The binder covered a strongly charged surface of RdfA, the rod-determining factor of an unclassified Halorubrum. One part was a helix carrying leucines among arginines and other polar side chains; another was a loop and adjoining helix mixing arginines with glutamates. All structures and outcomes here were computed, and none was checked by experiment.

Target sequence: MPTEEDLQQDSDGAQQPKQQTLDGDTAEIDYKESSSSQGAKVRRVIRKYNLDGLGQELKQKYTGPGRRWSLRELEEEFNLEVLDHSTRGAQVKEEEYHDCIQRLKSNDRELTQERLRLLGVDGKEVLNDMVTYETIRLYLKNFHGATAQERFVSPSKSAETVELLHHRLRRVLSDILERHHRRDEVPAEPEIDSTVGVVCPDCGATVSAVKYLQLQTCPNCL

Starting binder: SPEDWGIKLDIGGGKKVYYSDVLLAFALANLETDDEEEQVKFAKDFLAQEYPEVNEVISDKRMLKALRAYRDYQEDEDKKEEFIKAFTG

Predicted structure:
Amino acid sequence: MPTEEDLQQDSDGAQQPKQQTLDGDTAEIDYKESSSSQGAKVRRVIRKYNLDGLGQELKQKYTGPGRRWSLRELEEEFNLEVLDHSTRGAQVKEEEYHDCIQRLKSNDRELTQERLRLLGVDGKEVLNDMVTYETIRLYLKNFHGATAQERFVSPSKSAETVELLHHRLRRVLSDILERHHRRDEVPAEPEIDSTVGVVCPDCGATVSAVKYLQLQTCPNCL
Amino acid sequence: SPEDWGIKLDIGGGKKVYYSDVLLAFALANLETDDEEEQVKFAKDFLAQEYPEVNEVISDKRMLKALRAYRDYQEDEDKKEEFIKAFTG
């Protein structure tokens, strides 16, 4: 059994479109547009299954604010909506959807189609209409102008990460010292005295890194 | 919240991990990459440095489920128990 990419993309261009830039430009652009590699399958499937508003929902979940959805989470959500609207009113659980996708990846296509048929789904048509996360990425880029911001983390979440790193440092160091003490390689088990500070570029004070991040400014300059 | 960081979570196979190390693994994975598959690999590799049995006991599927629950929890404190449950199986 072929992989999910081998099982069928409804359009030849759903995977990895290529944009070629030449002096003439127009001929290469026309070919790429006709291939549907630009994520156009998502638009067709939204129309086919009457999923009005899903395109905007995907954009909002992808870009934030708040909990940002990954492209793979959006793939799963999109394909679940397709499956749900094709079941003639039957509710499909997320666990059953996930199982179906995993079986496609494992080359169990015939079993997957039979399982979908038992759920009341036209399995061949629905599987052909499913999309990949790459297709969703191209759709969001080309039809919504949307790309994810790189690794956004709020200052307060960053402060918590620093606190967690410091906590681990103290625990691991304590374990190291205890082990070497038990082996008589150090004379006593010392108390650990550690802090995480930064030097403020404006006033020169050494201040808590955690407080600097939490307050989003130097606590001494405040 | 730091009051729970000393708690150990049972991961199966008679093995436990510190809750604070689980939080750190996912926080660092999110800093490392935006790709969920890479985040799962990173988090498992990070935990395996201290807890080698993680690679045998926790499937990639379970780690992905826990990663997604972690994201929910980071935006809603009421999701903490769902996150812990997803990680502990």

Each variant was made from the working design, the best binder up to that point, and compared with it.

The first variant combined p.Glu37Gln and p.Asp72Glu. The binder's Glu37 had formed a salt bridge with target Arg72, and its Asp72 another with target Arg67. Under these substitutions, predicted affinity moved downward. Neither new residue held a steady contact, and the binder shifted. Removing one charge and lengthening another acidic side chain probably disrupted the pairing, though their effects could not be separated.

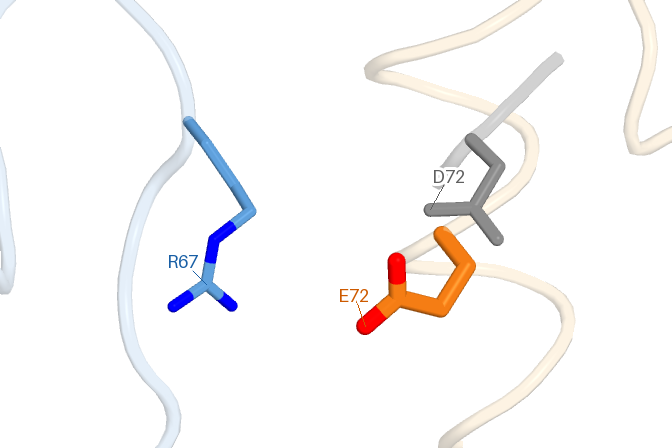
Close-up of p.Asp72Glu with target Arg67, showing the old side chain in gray, the new one in orange and target residues in blue. Only one of the repeated predictions is pictured each time, with dashes for its possible hydrogen bonds; the description keeps to bonds found in a majority of the models.

Next came p.Phe46Tyr with p.Tyr51Phe. Phe46 had rested against target Arg168, while Tyr51 only grazed target Arg171. The pair appeared neutral for predicted binding and was set aside. Tyr46 kept the packing and added a hydrogen bond to Arg168, while Phe51 had no lasting contact. The new bond may have done little more than replace one to water.

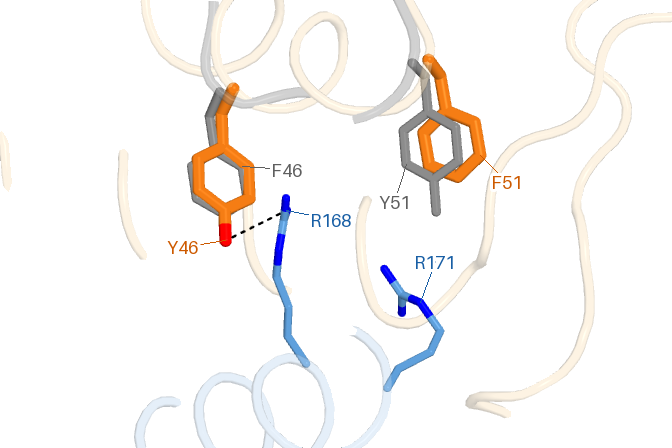
The substitutions p.Phe46Tyr and p.Tyr51Phe with target Arg168 and Arg171.

The substitution p.Glu37Asp shortened the acid that packed and paired with target Arg72. Introducing it left modelled binding intact, and it was not adopted. Asp37 retained the salt bridge without the packing, suggesting that either length would serve. Nearby, the binder's Asp35 lost its bridge to Arg72, while its Asp34 gained one to target Arg151.

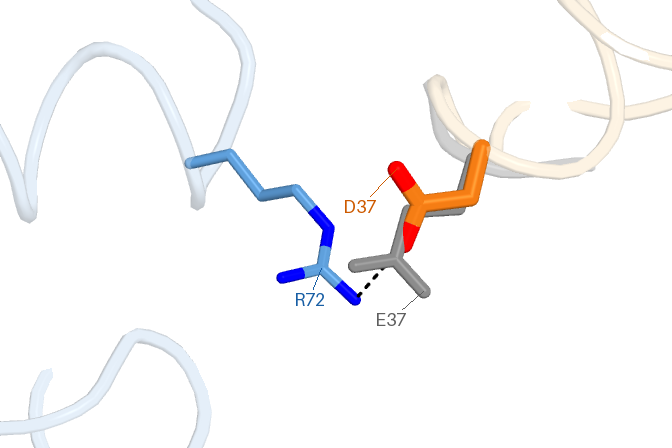
The substitution p.Glu37Asp beside target Arg72.

In the binder's first helix, p.Asp21His replaced an acid that bridged target Arg168 and Arg171. The target was predicted to find this variant a far looser partner. No reliable bound arrangement emerged, so there were no new contacts to read. Histidine is bulkier and mostly uncharged, and presumably could not hold the arginines as a compact carboxylate had.

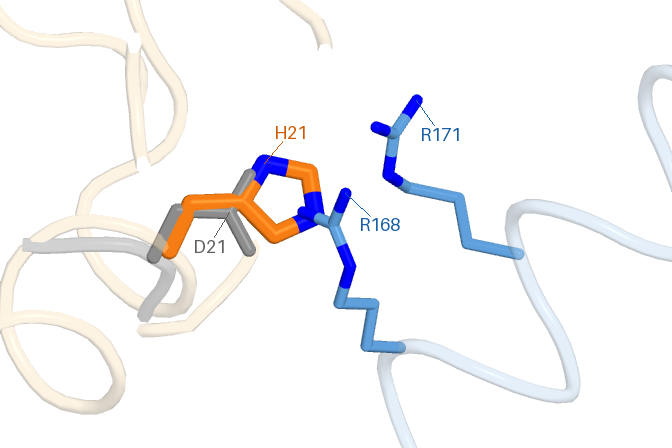
The substitution p.Asp21His with target Arg168 and Arg171.

Further along that helix, p.Glu32Tyr changed a residue with no sustained target contact. Computed affinity did not move, and the working design stood. The tyrosine found no partner either, so this position seemed to lie outside the interface.

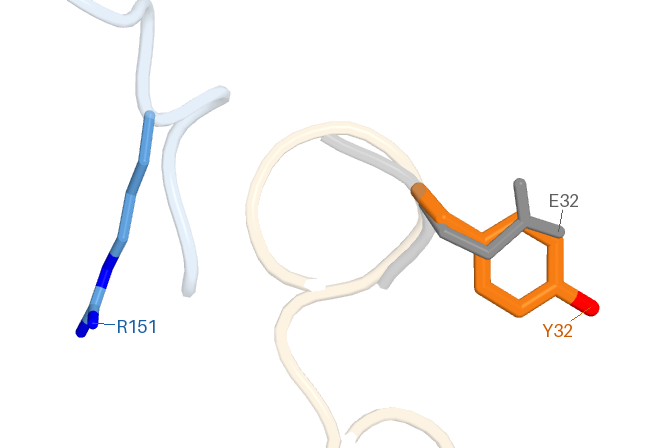
The substitution p.Glu32Tyr with target Arg151.

The substitution p.Arg71Met addressed a mixed environment in the binder's fourth helix. Arg71 had formed a salt bridge with target Glu73, but also lay against target Arg67, positive charge beside positive charge. The change appeared to boost predicted binding, and this variant became the working design. Met71 still packed against Arg67, and the binder's Asp34 gained a hydrogen bond to target Tyr62. Methionine offers a long, flexible side chain without charge, so relief from repulsion plausibly outweighed the lost bridge.

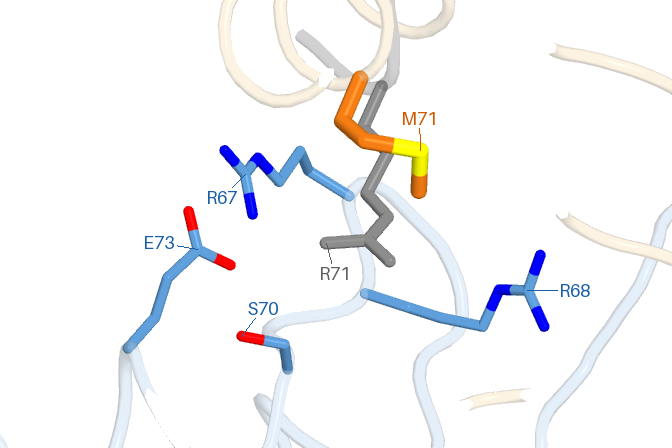
The substitution p.Arg71Met among target Arg67, Arg68, Ser70 and Glu73.

The following variant joined p.Pro2Lys to p.Leu31Glu. Pro2 had made no steady contact, and Leu31 by then only brushed target Thr161. Introducing them raised modelled binding, and both were carried forward alongside Met71. Lys2 formed a salt bridge with target Glu163, while Glu31 packed against target Val153 and hydrogen-bonded to target Ser158. The binder's Leu28 also settled against Thr161, and its Asp34 exchanged target Tyr62 for Arg151. Both new side chains had found suitable polar partners, so either or both could have been responsible.

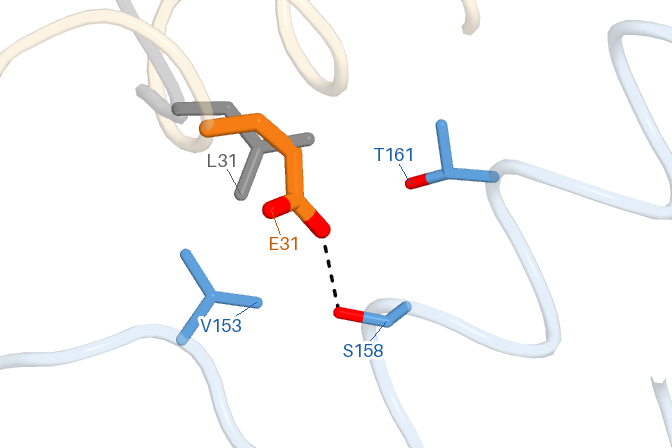
The substitution p.Leu31Glu with target Val153, Ser158 and Thr161.

On this new background, p.Glu37Asp was tried again, with Glu37 still packed and paired against target Arg72. The target was expected to find it an unchanged partner, and Glu37 stayed. Aspartate once more preserved the salt bridge alone, supporting the idea that charge mattered more here than length.

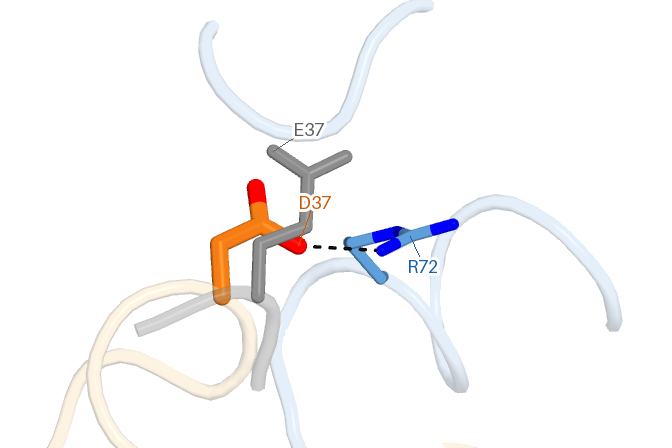
The substitution p.Glu37Asp and target Arg72 on the newer background.

Another variant paired p.Val57Pro with p.Gln74Trp. Val57 had no regular target contact, whereas Gln74 made a backbone hydrogen bond with target Lys157. Under this pair, predicted affinity fell. Pro57 stayed clear of the target, and Trp74 packed against Lys157 without the hydrogen bond. The binder's Ala27 and Leu28 came away from target Thr161. Proline may have strained the binder's third helix, or the bulky tryptophan may have disturbed the fit.

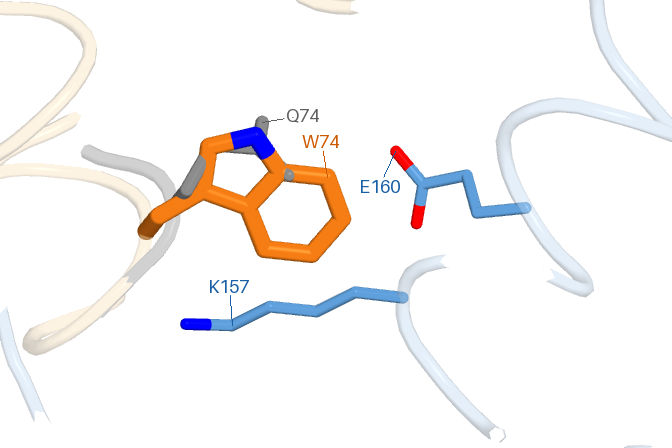
The substitution p.Gln74Trp with target Lys157 and Glu160.

The same p.Gln74Trp, at the residue bonded to target Lys157, was then combined with p.Lys15Ser, at a strand position without steady target contact. This combination appeared to compromise modelled binding. Ser15 gained no partner, and Trp74 both packed against Lys157 and kept the backbone bond, so loss of that bond could not be a general explanation. The binder's Leu28 lost target Thr161, however, and its Glu31 lost target Val153 and Ser158, hinting at a poorer seat for the first helix.

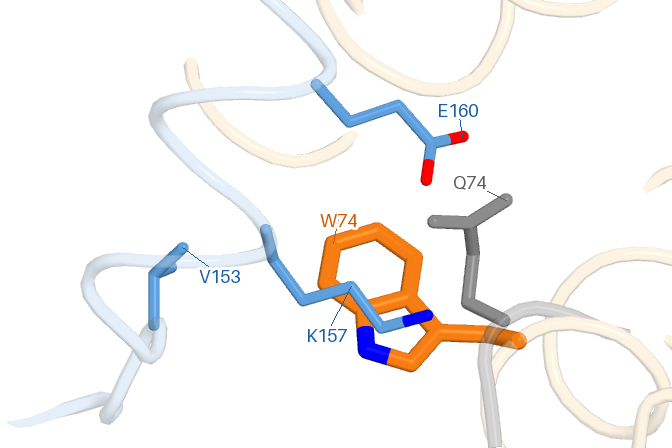
The substitution p.Gln74Trp with target Val153, Lys157 and Glu160.

Then p.Asn30Ile accompanied p.Gln74Trp, replacing an asparagine that skimmed target Val153 as well as the glutamine bonded to target Lys157. Introducing the pair lowered predicted binding. Ile30 made only glancing contacts, while Trp74 packed against target Phe152 and Lys157. The binder shifted, gaining some contacts but losing the links from its Glu31 to target Ser158 and its Asp34 to target Arg151. Tryptophan had now featured in three setbacks, which cast suspicion on it, although it was never tested alone.

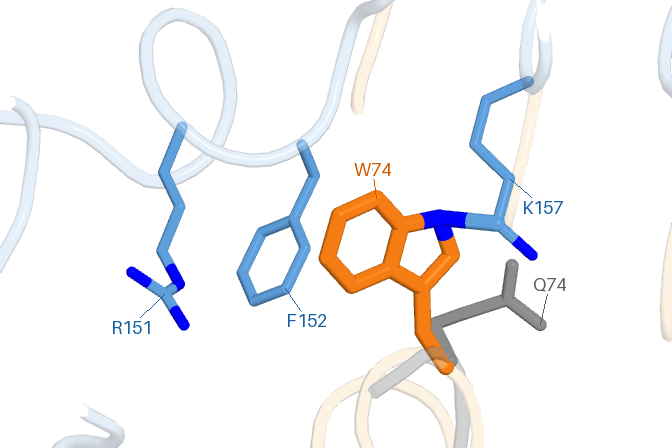
The substitution p.Gln74Trp with target Arg151, Phe152 and Lys157, the old binder laid onto the new pose.

A separate variant isolated p.Asn30Ile, at the residue lightly touching target Val153. The target was predicted to find it a looser partner, so tryptophan was not needed to explain the preceding result. Ile30 merely grazed target Ala148, Gln149, Phe152 and Val153, while the binder's Ala27 and Leu28 lost target Thr161 and its Glu31 lost target Ser158. The branched side chain apparently unsettled its neighbours without finding a pocket of its own.

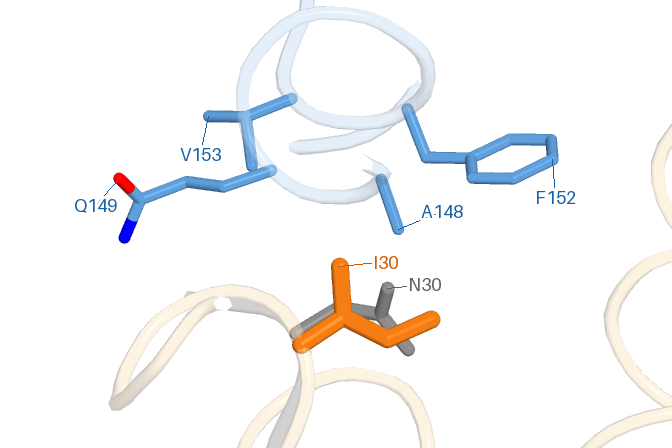
The substitution p.Asn30Ile with target Ala148, Gln149, Phe152 and Val153, the old binder laid onto the new pose.

The substitutions p.Glu50Gln and p.Met71Trp altered a salt bridge to target Arg168 and the packing against target Arg67, respectively. Under them, computed affinity dropped steeply. Gln50 scarcely reached Arg168, Trp71 had no stable contact, and the binder moved, losing packing along its first helix. The missing charge, a rigid ring in place of flexible methionine, or both could have been responsible.

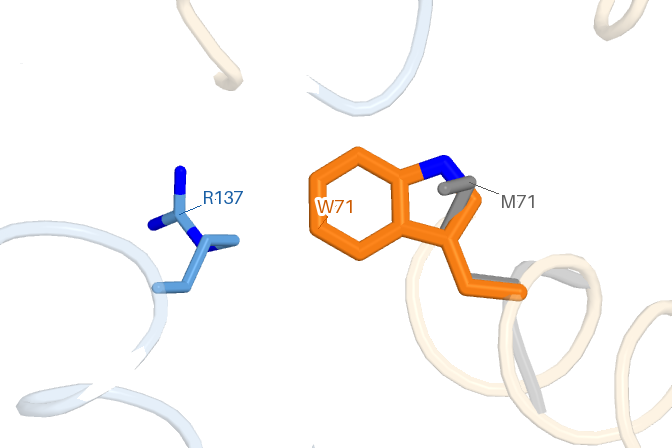
The substitution p.Met71Trp with target Arg137, the old binder laid onto the new pose.

With p.Phe46Gln, the ring lying against target Arg168 gave way to a polar side chain. The change appeared neutral for predicted binding and was not kept. Gln46 made no steady contact, and the binder's Leu28 and Asp34 lost their links to target Thr161 and Arg151. Together with the tyrosine variant, this suggested that position 46 contributed little, though the contacts did not explain why the other losses were tolerated.

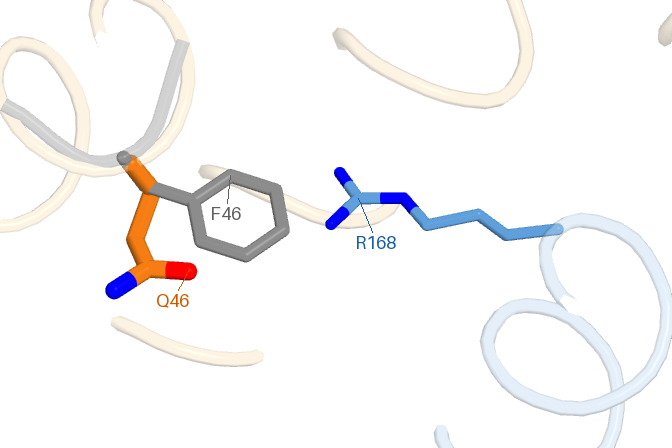
The substitution p.Phe46Gln beside target Arg168.

Next, p.Leu28His was combined with p.Asp72Glu. Leu28 had nestled against target Thr161 and Leu165, and Asp72 had paired with target Arg67. Introducing them sharply lowered modelled binding. Neither replacement held a contact. Polar histidine probably suited the nonpolar patch poorly, and glutamate again failed to reproduce aspartate's bridge, but neither was tested separately.

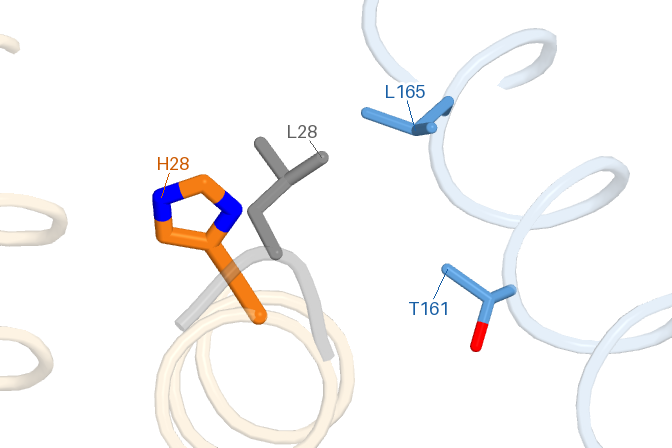
The substitution p.Leu28His with target Thr161 and Leu165.

The substitution p.Arg68Gln removed a binder arginine that formed salt bridges with target Glu73 and Glu76 and a backbone hydrogen bond with target Arg67. The target was expected to find this variant a much looser partner. Gln68 only brushed target Tyr133, the binder shifted, and its Glu36 lost target Ser70. A shorter, neutral side chain could not pair with the glutamates, which likely removed an anchor.

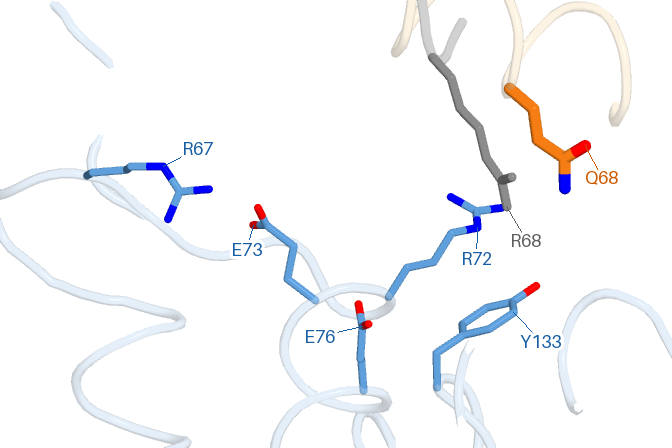
The substitution p.Arg68Gln with target Arg67, Arg72, Glu73, Glu76 and Tyr133.

The best design overall carried p.Pro2Lys, p.Leu31Glu and p.Arg71Met. It was predicted to bind better than the starting binder, with a confidently modelled interface.

Final binder: SKEDWGIKLDIGGGKKVYYSDVLLAFALANEETDDEEEQVKFAKDFLAQEYPEVNEVISDKRMLKALRAYMDYQEDEDKKEEFIKAFTG

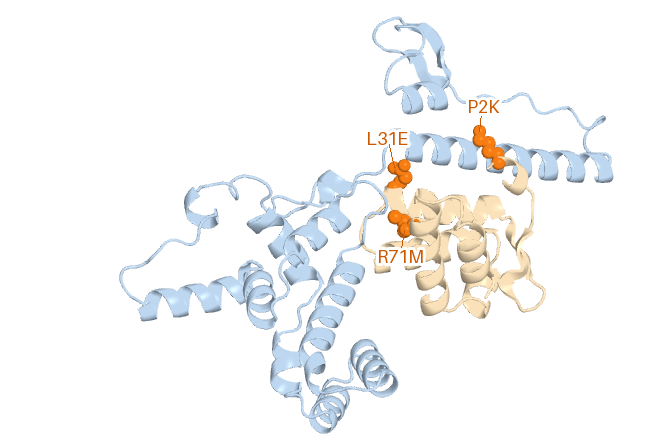
The final complex, with the target pale blue, the binder pale orange and side chains that differ from the start as orange spheres.

The predictions favored a binder that matched this target's charges locally. The clearest needs were Asp21 facing target Arg168 and Arg171, and the binder's Arg68 facing target Glu73 and Glu76. Binder position 71 did better with flexible, neutral methionine than with arginine beside target Arg67. Lys2 and Glu31 were favored as a pair, reaching target Glu163 and Ser158, and position 37 accepted either acid opposite target Arg72.

Evidence from paired substitutions, and so less certain, favored keeping the binder's Leu28, Glu50 and Asp72. Its Trp5, Leu23 and Leu24 supplied nonpolar packing around target Leu164 but were never varied, while positions 32 and 46 tolerated the changes tried. The predictions discouraged neutralizing the charged anchors, placing isoleucine at 30 and, more tentatively, putting tryptophan at 71 or 74.